The target was Curlin from Hyphomicrobiales.

Target sequence: MPRNTIIASIAAALIATATLDAPAQAGGQVAIDIKPQNADQEKAMRAGLMIYGIVNQMQNGANIKQNGFGNMAGIGQNGSGNYGVVHQQGNGHSGTLQQNGNDNAYGVFQFGENTNTDVVQNGNGETGATVVIGW

Starting minibinder sequence: DDDDDNYFTLSVRFSDDDDSFEVTLEVRADEEEDEPDFEEDLDESLFAVIKQFVELAGGEISDELIDEVVDVILMLIAFASELPMDFRPRR

In silico complex, binder last:
Amino acid sequence: MPRNTIIASIAAALIATATLDAPAQAGGQVAIDIKPQNADQEKAMRAGLMIYGIVNQMQNGANIKQNGFGNMAGIGQNGSGNYGVVHQQGNGHSGTLQQNGNDNAYGVFQFGENTNTDVVQNGNGETGATVVIGW
Amino acid sequence: DDDDDNYFTLSVRFSDDDDSFEVTLEVRADEEEDEPDFEEDLDESLFAVIKQFVELAGGEISDELIDEVVDVILMLIAFASELPMDFRPRR
Repeated sequence: MPRNTIIASIAAALIATATLDAPAQAGGQVAIDIKPQNADQEKAMRAGLMIYGIVNQMQNGANIKQNGFGNMAGIGQNGSGNYGVVHQQGNGHSGTLQQNGNDNAYGVFQFGENTNTDVVQNGNGETGATVVIGW
Repeated sequence: DDDDDNYFTLSVRFSDDDDSFEVTLEVRADEEEDEPDFEEDLDESLFAVIKQFVELAGGEISDELIDEVVDVILMLIAFASELPMDFRPRR
């Protein structure tokens, strides 16, 4: 049985430390965009999103789950067979997902405080996810 | 050539007022690598990268929250070993 073994690159962390000061800020977030690189990965990620939805008792189409206060979310779907999730955990999140086309799948996951992300998906049979952590 | 490698591209985007930057993190699923520790190594690597970016941006995020984020990322990308043959999303 093949297993996906995932290796993360460390080089990004070294570049980031060379370019940042840590002054007082009006809030911040780290957004991680996950993009499949081929059709097999798109199918696997779609399966992962669907299993995530089954575990969380979500339905076909658009699903919004909000735990906390002050969270705002929206999902627009133009086309058929689209699967969308916006899951907000924490407070003060604002997230939107717009899916244009057919048979697309996307998950937006927001954690922490005060995140803001807007995702637009244009295509057919495309899959992806955005994971944001904020403060 | 590398078209047979199974990998995902993760892009880390940091945005603050007038400053923004993007750092791309390639996540590879490669069956030819040593297998026993890669899942734990990826977990530790994602945790460290996220924590470092949060700290560099002056944020304070609990380790437990970062673990939750890492768990979601790993769940989303770890299901490539089997495609559901009878799985049909409802419309």

All structures and effects described here came from comparing computed models, and none was measured.

The first mutant combined F79L and P89A, and predicted binding was unchanged from the starting design. In the binder's second helix, Leu79 kept the phenylalanine's contact with target Gly48 but no longer reached Ile51. Loop position 89 had no stable contact with either side chain. Neither substitution was kept.

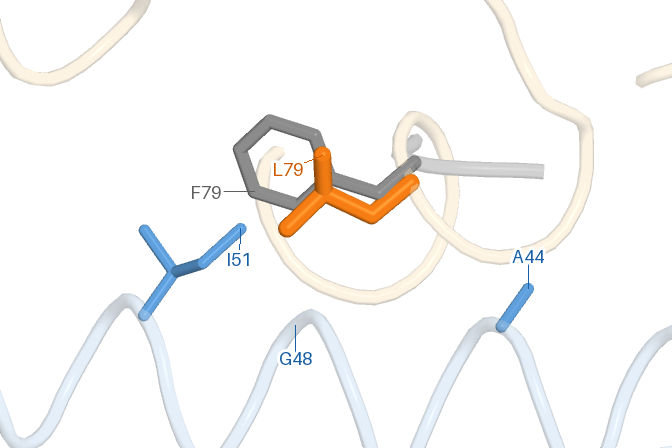
F79L near target Ala44, Gly48 and Ile51, with the old side chain gray, the new one orange and target residues blue. In every panel, a dashed line is a polar contact in that particular model; a bond that most other predictions lack is treated as absent in the text.

D5Y with R13F also left predicted binding unchanged and was set aside. Arg13, in the binder's first strand, had formed a backbone hydrogen bond with target Ala31. The binder repositioned, and neither Phe13 nor loop residue Tyr5 engaged the target consistently.

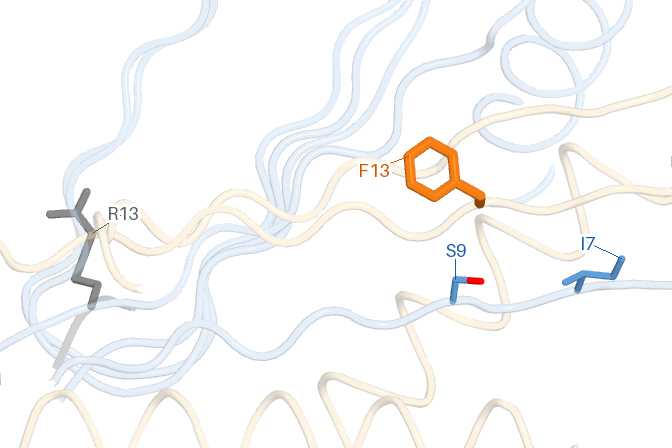
R13F with target Ile7 and Ser9, the old binder superimposed on the new pose.

The F8Y and Q52A mutant ranked level with the start and was not retained. Like phenylalanine, Tyr8 in the binder's first strand lay against target Ile34, Pro36, Gln41 and Met45, suggesting that the hydroxyl added little. In the first helix, Ala52 lost only a marginal contact with target Thr17.

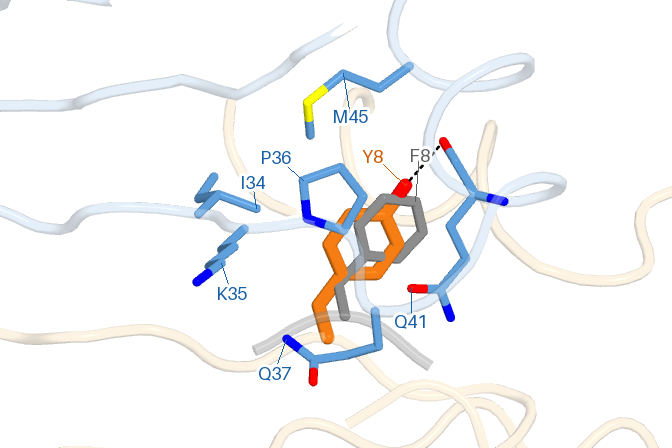
F8Y among target Ile34, Pro36, Gln41 and Met45.

S81A and P89L were computed to be neutral and were dropped. Ser81, in the binder's second helix, had only grazed the target's N-terminus, so alanine gave up little. Position 89 again had no lasting partner.

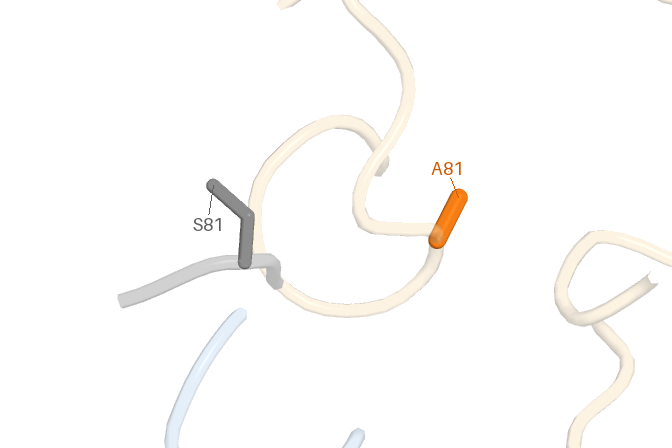
S81A, with the old binder overlaid on the new pose and no target residue near enough to draw.

N6D, F14G and A29V together made no difference to predicted binding and were not adopted. Binder loop positions 6 and 29 lost touch with target Asn4, while strand position 14 stayed peripheral. As the binder moved, its Val12 met target Ile32 and its Phe8 left target Pro36, possibly offsetting changes.

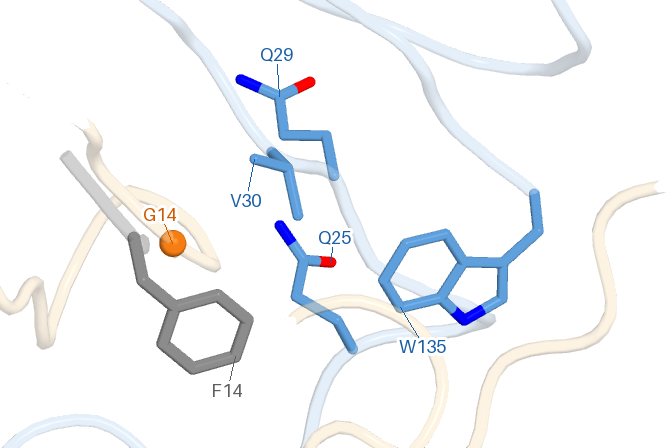
F14G beside target Gln25, Gln29, Val30 and Trp135.

Predicted binding was unchanged by R13W with A80S, and neither was kept. Binder Trp13 still rested against target Ala31 but lacked the backbone hydrogen bond. Ser80, in the second helix, only skimmed target Gln41 and Ala44.

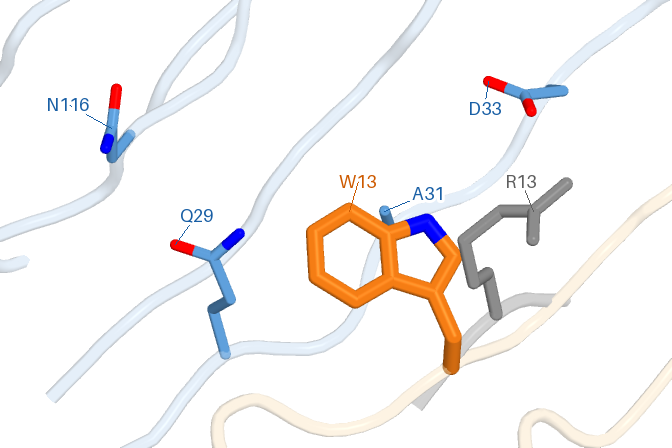
R13W near target Gln29, Ala31 and Asp33.

The S11H and R90H mutant ranked about the same, leaving the starting design in place. Binder His11 preserved serine's backbone hydrogen bond with target Asp33, an interaction that needs no particular side chain. Loop position 90 remained unengaged.

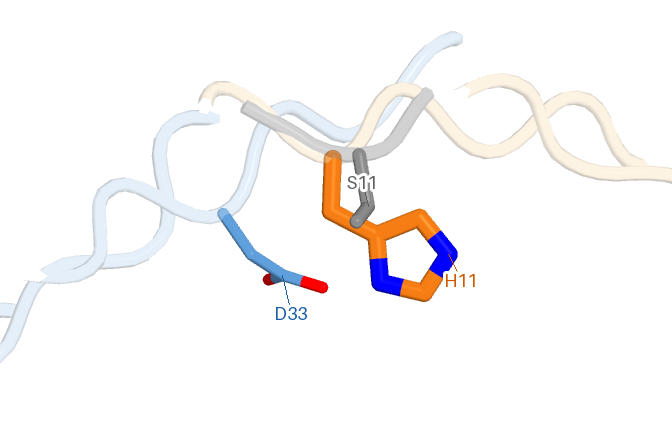
S11H opposite target Asp33.

T24Y, A29S and D30S were jointly computed to be neutral and were discarded. Tyr24, in the binder's second strand, brushed target Ala11. The following loop lost its contact with target Asn4 and its backbone bond to Thr5, suggesting that these N-terminal interactions contributed little.

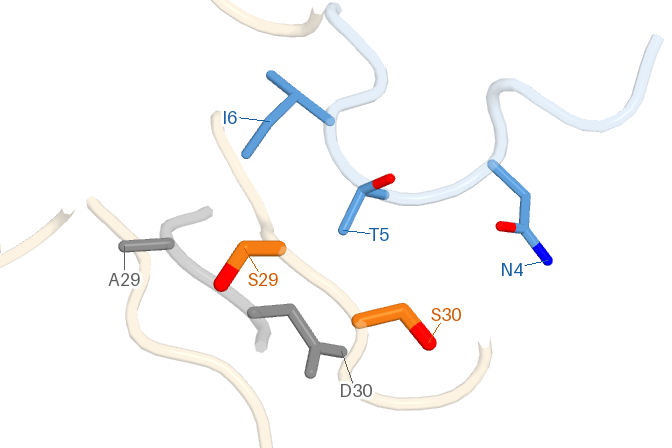
D30S and A29S alongside target Asn4, Thr5 and Ile6.

The F8L and S11V mutant was predicted to bind more tightly and became the best design so far. Binder Leu8 sat more loosely than phenylalanine against target Ile34 and Pro36. Val11 kept the backbone bond to target Asp33 and added contact with Lys35, and the repositioned binder brought its Val12 against target Ile32. Valine's preference for strands may have steadied the pairing, although neither substitution was tested alone.

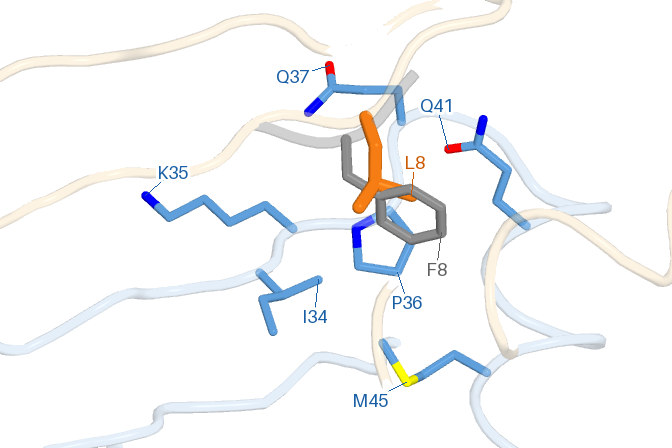
F8L near target Ile34, Pro36, Gln41 and Met45.

Adding V12I and D16S improved predicted binding, and both were carried forward. In the first strand, Ile12 maintained the contact with target Ile32, while Ser16, like aspartate, only grazed target Gln25, Gly27 and Gly28. Binder Asn6 gained a hydrogen bond to target Gln41. Either the larger hydrophobic side chain or the removed charge could have helped.

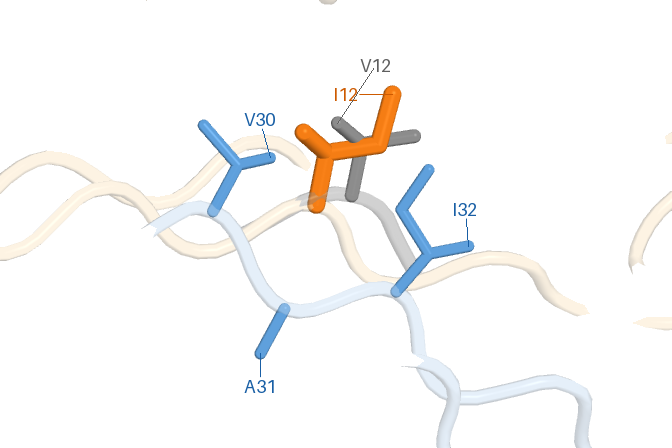
V12I beside target Val30, Ala31 and Ile32.

F14G, D17P and L83A were computed to be favorable, making this mutant the best design so far. Binder Phe14 had contacted target Trp135; with glycine there, Phe53 from the binder's first helix met that ring instead. Loop positions 17 and 83 made marginal contact at most. The exchange of aromatic partners may have helped, but F14G had earlier been part of a neutral mutant and could not be credited alone.

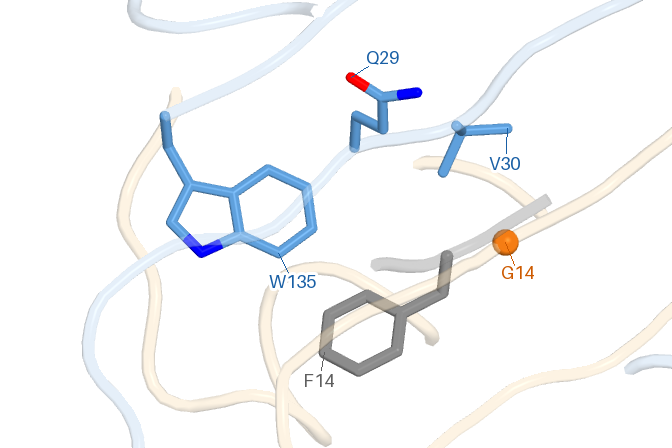
F14G with target Gln29, Val30 and Trp135.

D30N, L65E and A80M were predicted to weaken binding greatly and were rejected. Leu65, in the binder's second helix, had lain against target Ile133, whereas glutamate lost this contact and sat near the negatively charged target Glu113. Loop residue Asn30 bonded to target Thr5, and binder Met80 reached target Pro36 as well as Met45. Charge repulsion and lost hydrophobic contact plausibly outweighed those gains.

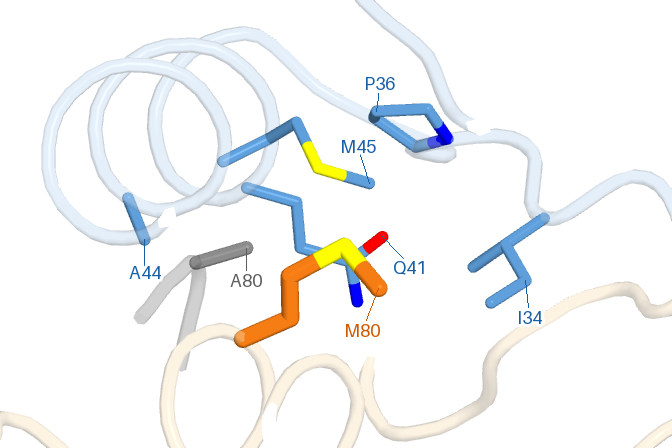
A80M among target Pro36, Gln41, Ala44 and Met45.

The Y7I, V11T and F79V mutant ranked worse and was not kept. In the first strand, position 7 lost its hydrogen bond to target Gln41, and the more polar Thr11 kept its backbone pairing but lost contact with target Lys35. Binder Phe79 had spanned Met45, Gly48 and Tyr52 on the target helix, whereas the smaller valine reached only Gly48. Any of these losses could have contributed.

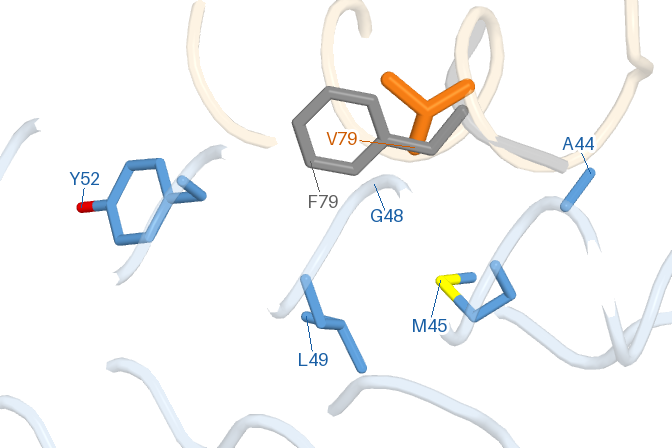
F79V facing target Met45, Gly48 and Tyr52.

With D41K, I50R and L76M, predicted binding was sharply reduced, and the mutant was discarded. Ile50, in the binder's first helix, had nestled against target Val30 and Ile133, but arginine found no stable partner. Binder position 41 remained unengaged, and Met76 kept leucine's partners while extending to target Met45, Leu49 and Tyr52. A charge at a hydrophobic site was a likely cause, though it was not isolated.

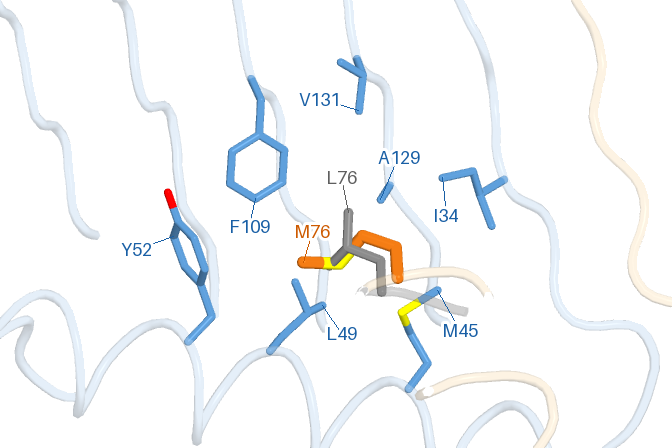
L76M among target Ile34, Met45, Leu49, Tyr52 and Phe109.

The T9V and S15K mutant was predicted to bind much more weakly and was rejected. Both first-strand positions kept their backbone bonds, to target Lys35 and Gln29 respectively, but Val9 lacked threonine's hydrogen bond to target Gln37. The binder also moved, separating its Ile50 from target Ile133 and its Phe53 from target Trp135. The contacts did not establish which substitution was responsible.

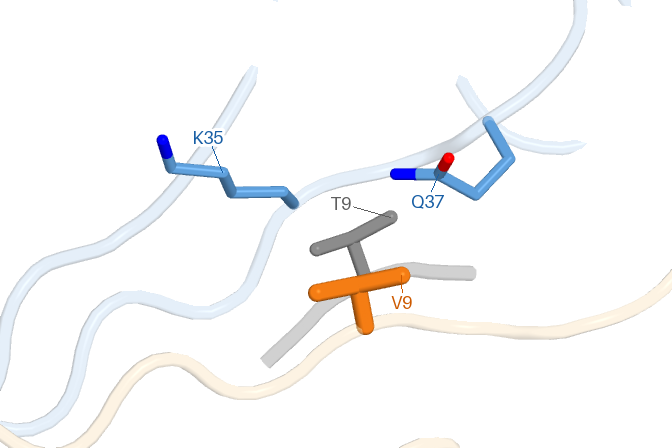
T9V next to target Lys35 and Gln37.

N6D with I73V left predicted binding unchanged and was not adopted. In the second helix, Val73 still reached target Ile32 and Val131, so a slightly smaller hydrophobic residue appeared sufficient. Binder Asp6 stayed at the rim of the interface.

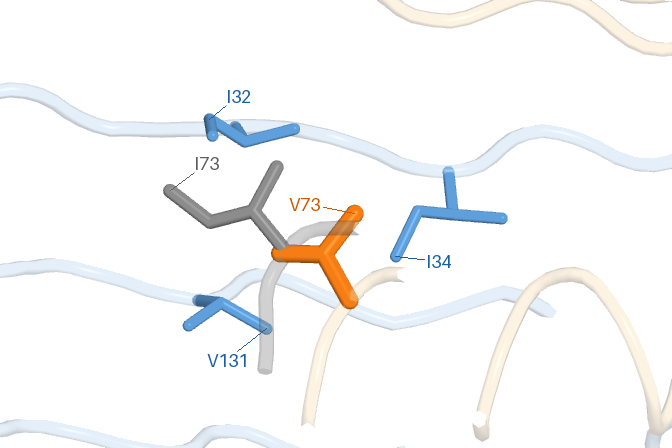
I73V near target Ile32, Ile34 and Val131.

A57G and V69A were computed to be strongly unfavorable and were dropped. In the first helix, Gly57 exchanged alanine's nonpolar contact with target Trp135 for a backbone hydrogen bond. In the second, Ala69 still touched target Phe111 and Ile133, but binder Leu65 lost contact with the latter. The smaller side chains may have left this surface poorly covered, and glycine may have destabilized its helix.

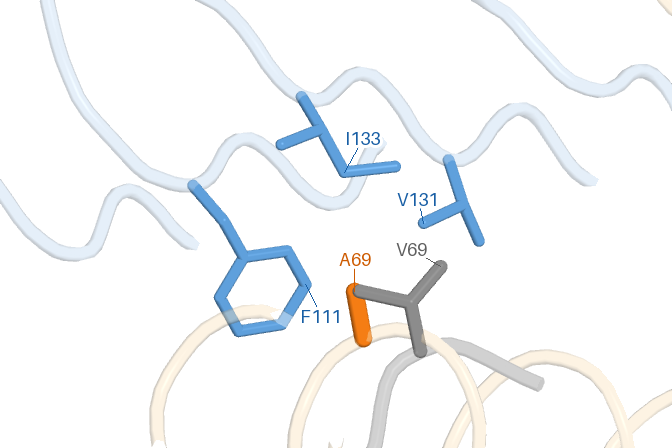
V69A facing target Phe111, Val131 and Ile133.

The T9V and P84L mutant ranked level with the best design so far and was not kept. Binder Val9 again retained its backbone bond to target Lys35 and touched Gln37 without hydrogen bonding, while loop position 84 made no stable contact. The threonine hydroxyl thus seemed dispensable, implicating S15K, alone or together with T9V, in the earlier decline.

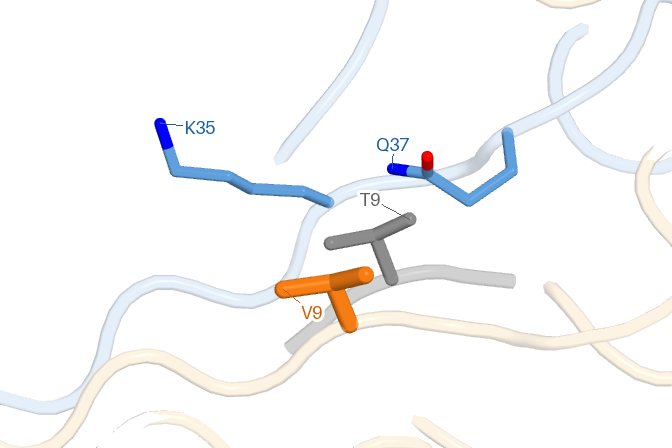
T9V with target Lys35 and Gln37.

The best design overall carried F8L, S11V, V12I, F14G, D16S, D17P and L83A. It ranked far better than the start, and its interface was predicted with confidence.

Final sequence: DDDDDNYLTLVIRGSSPDDSFEVTLEVRADEEEDEPDFEEDLDESLFAVIKQFVELAGGEISDELIDEVVDVILMLIAFASEAPMDFRPRR

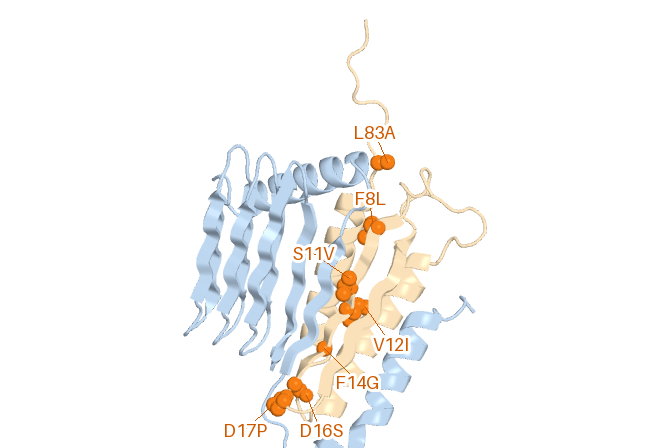
The whole final complex, with the target pale blue, the binder pale orange and side chains that differ from the start as orange spheres.

The predictions favored a binder strand whose positions 9, 11, 13 and 15 paired through the backbone with target Lys35, Asp33, Ala31 and Gln29. Branched hydrophobic residues at binder positions 11 and 12 accompanied improvements. On the helices, the predictions favored nonpolar side chains: Ile50 against target Val30 and Ile133, Phe53 and Ala57 against target Trp135, and Leu65 and Val69 around target Ile133. Binder position 73 accepted isoleucine or valine, Leu76 covered target Ile34 and Phe109, and Phe79 spanned the target helix, although leucine had been tolerated there in the starting design.

Judging from mutants with combined substitutions, the changes to avoid were charges at binder positions 50 and 65, lysine at 15, smaller side chains at 57 and 69, and the combination of Y7I, V11T and F79V.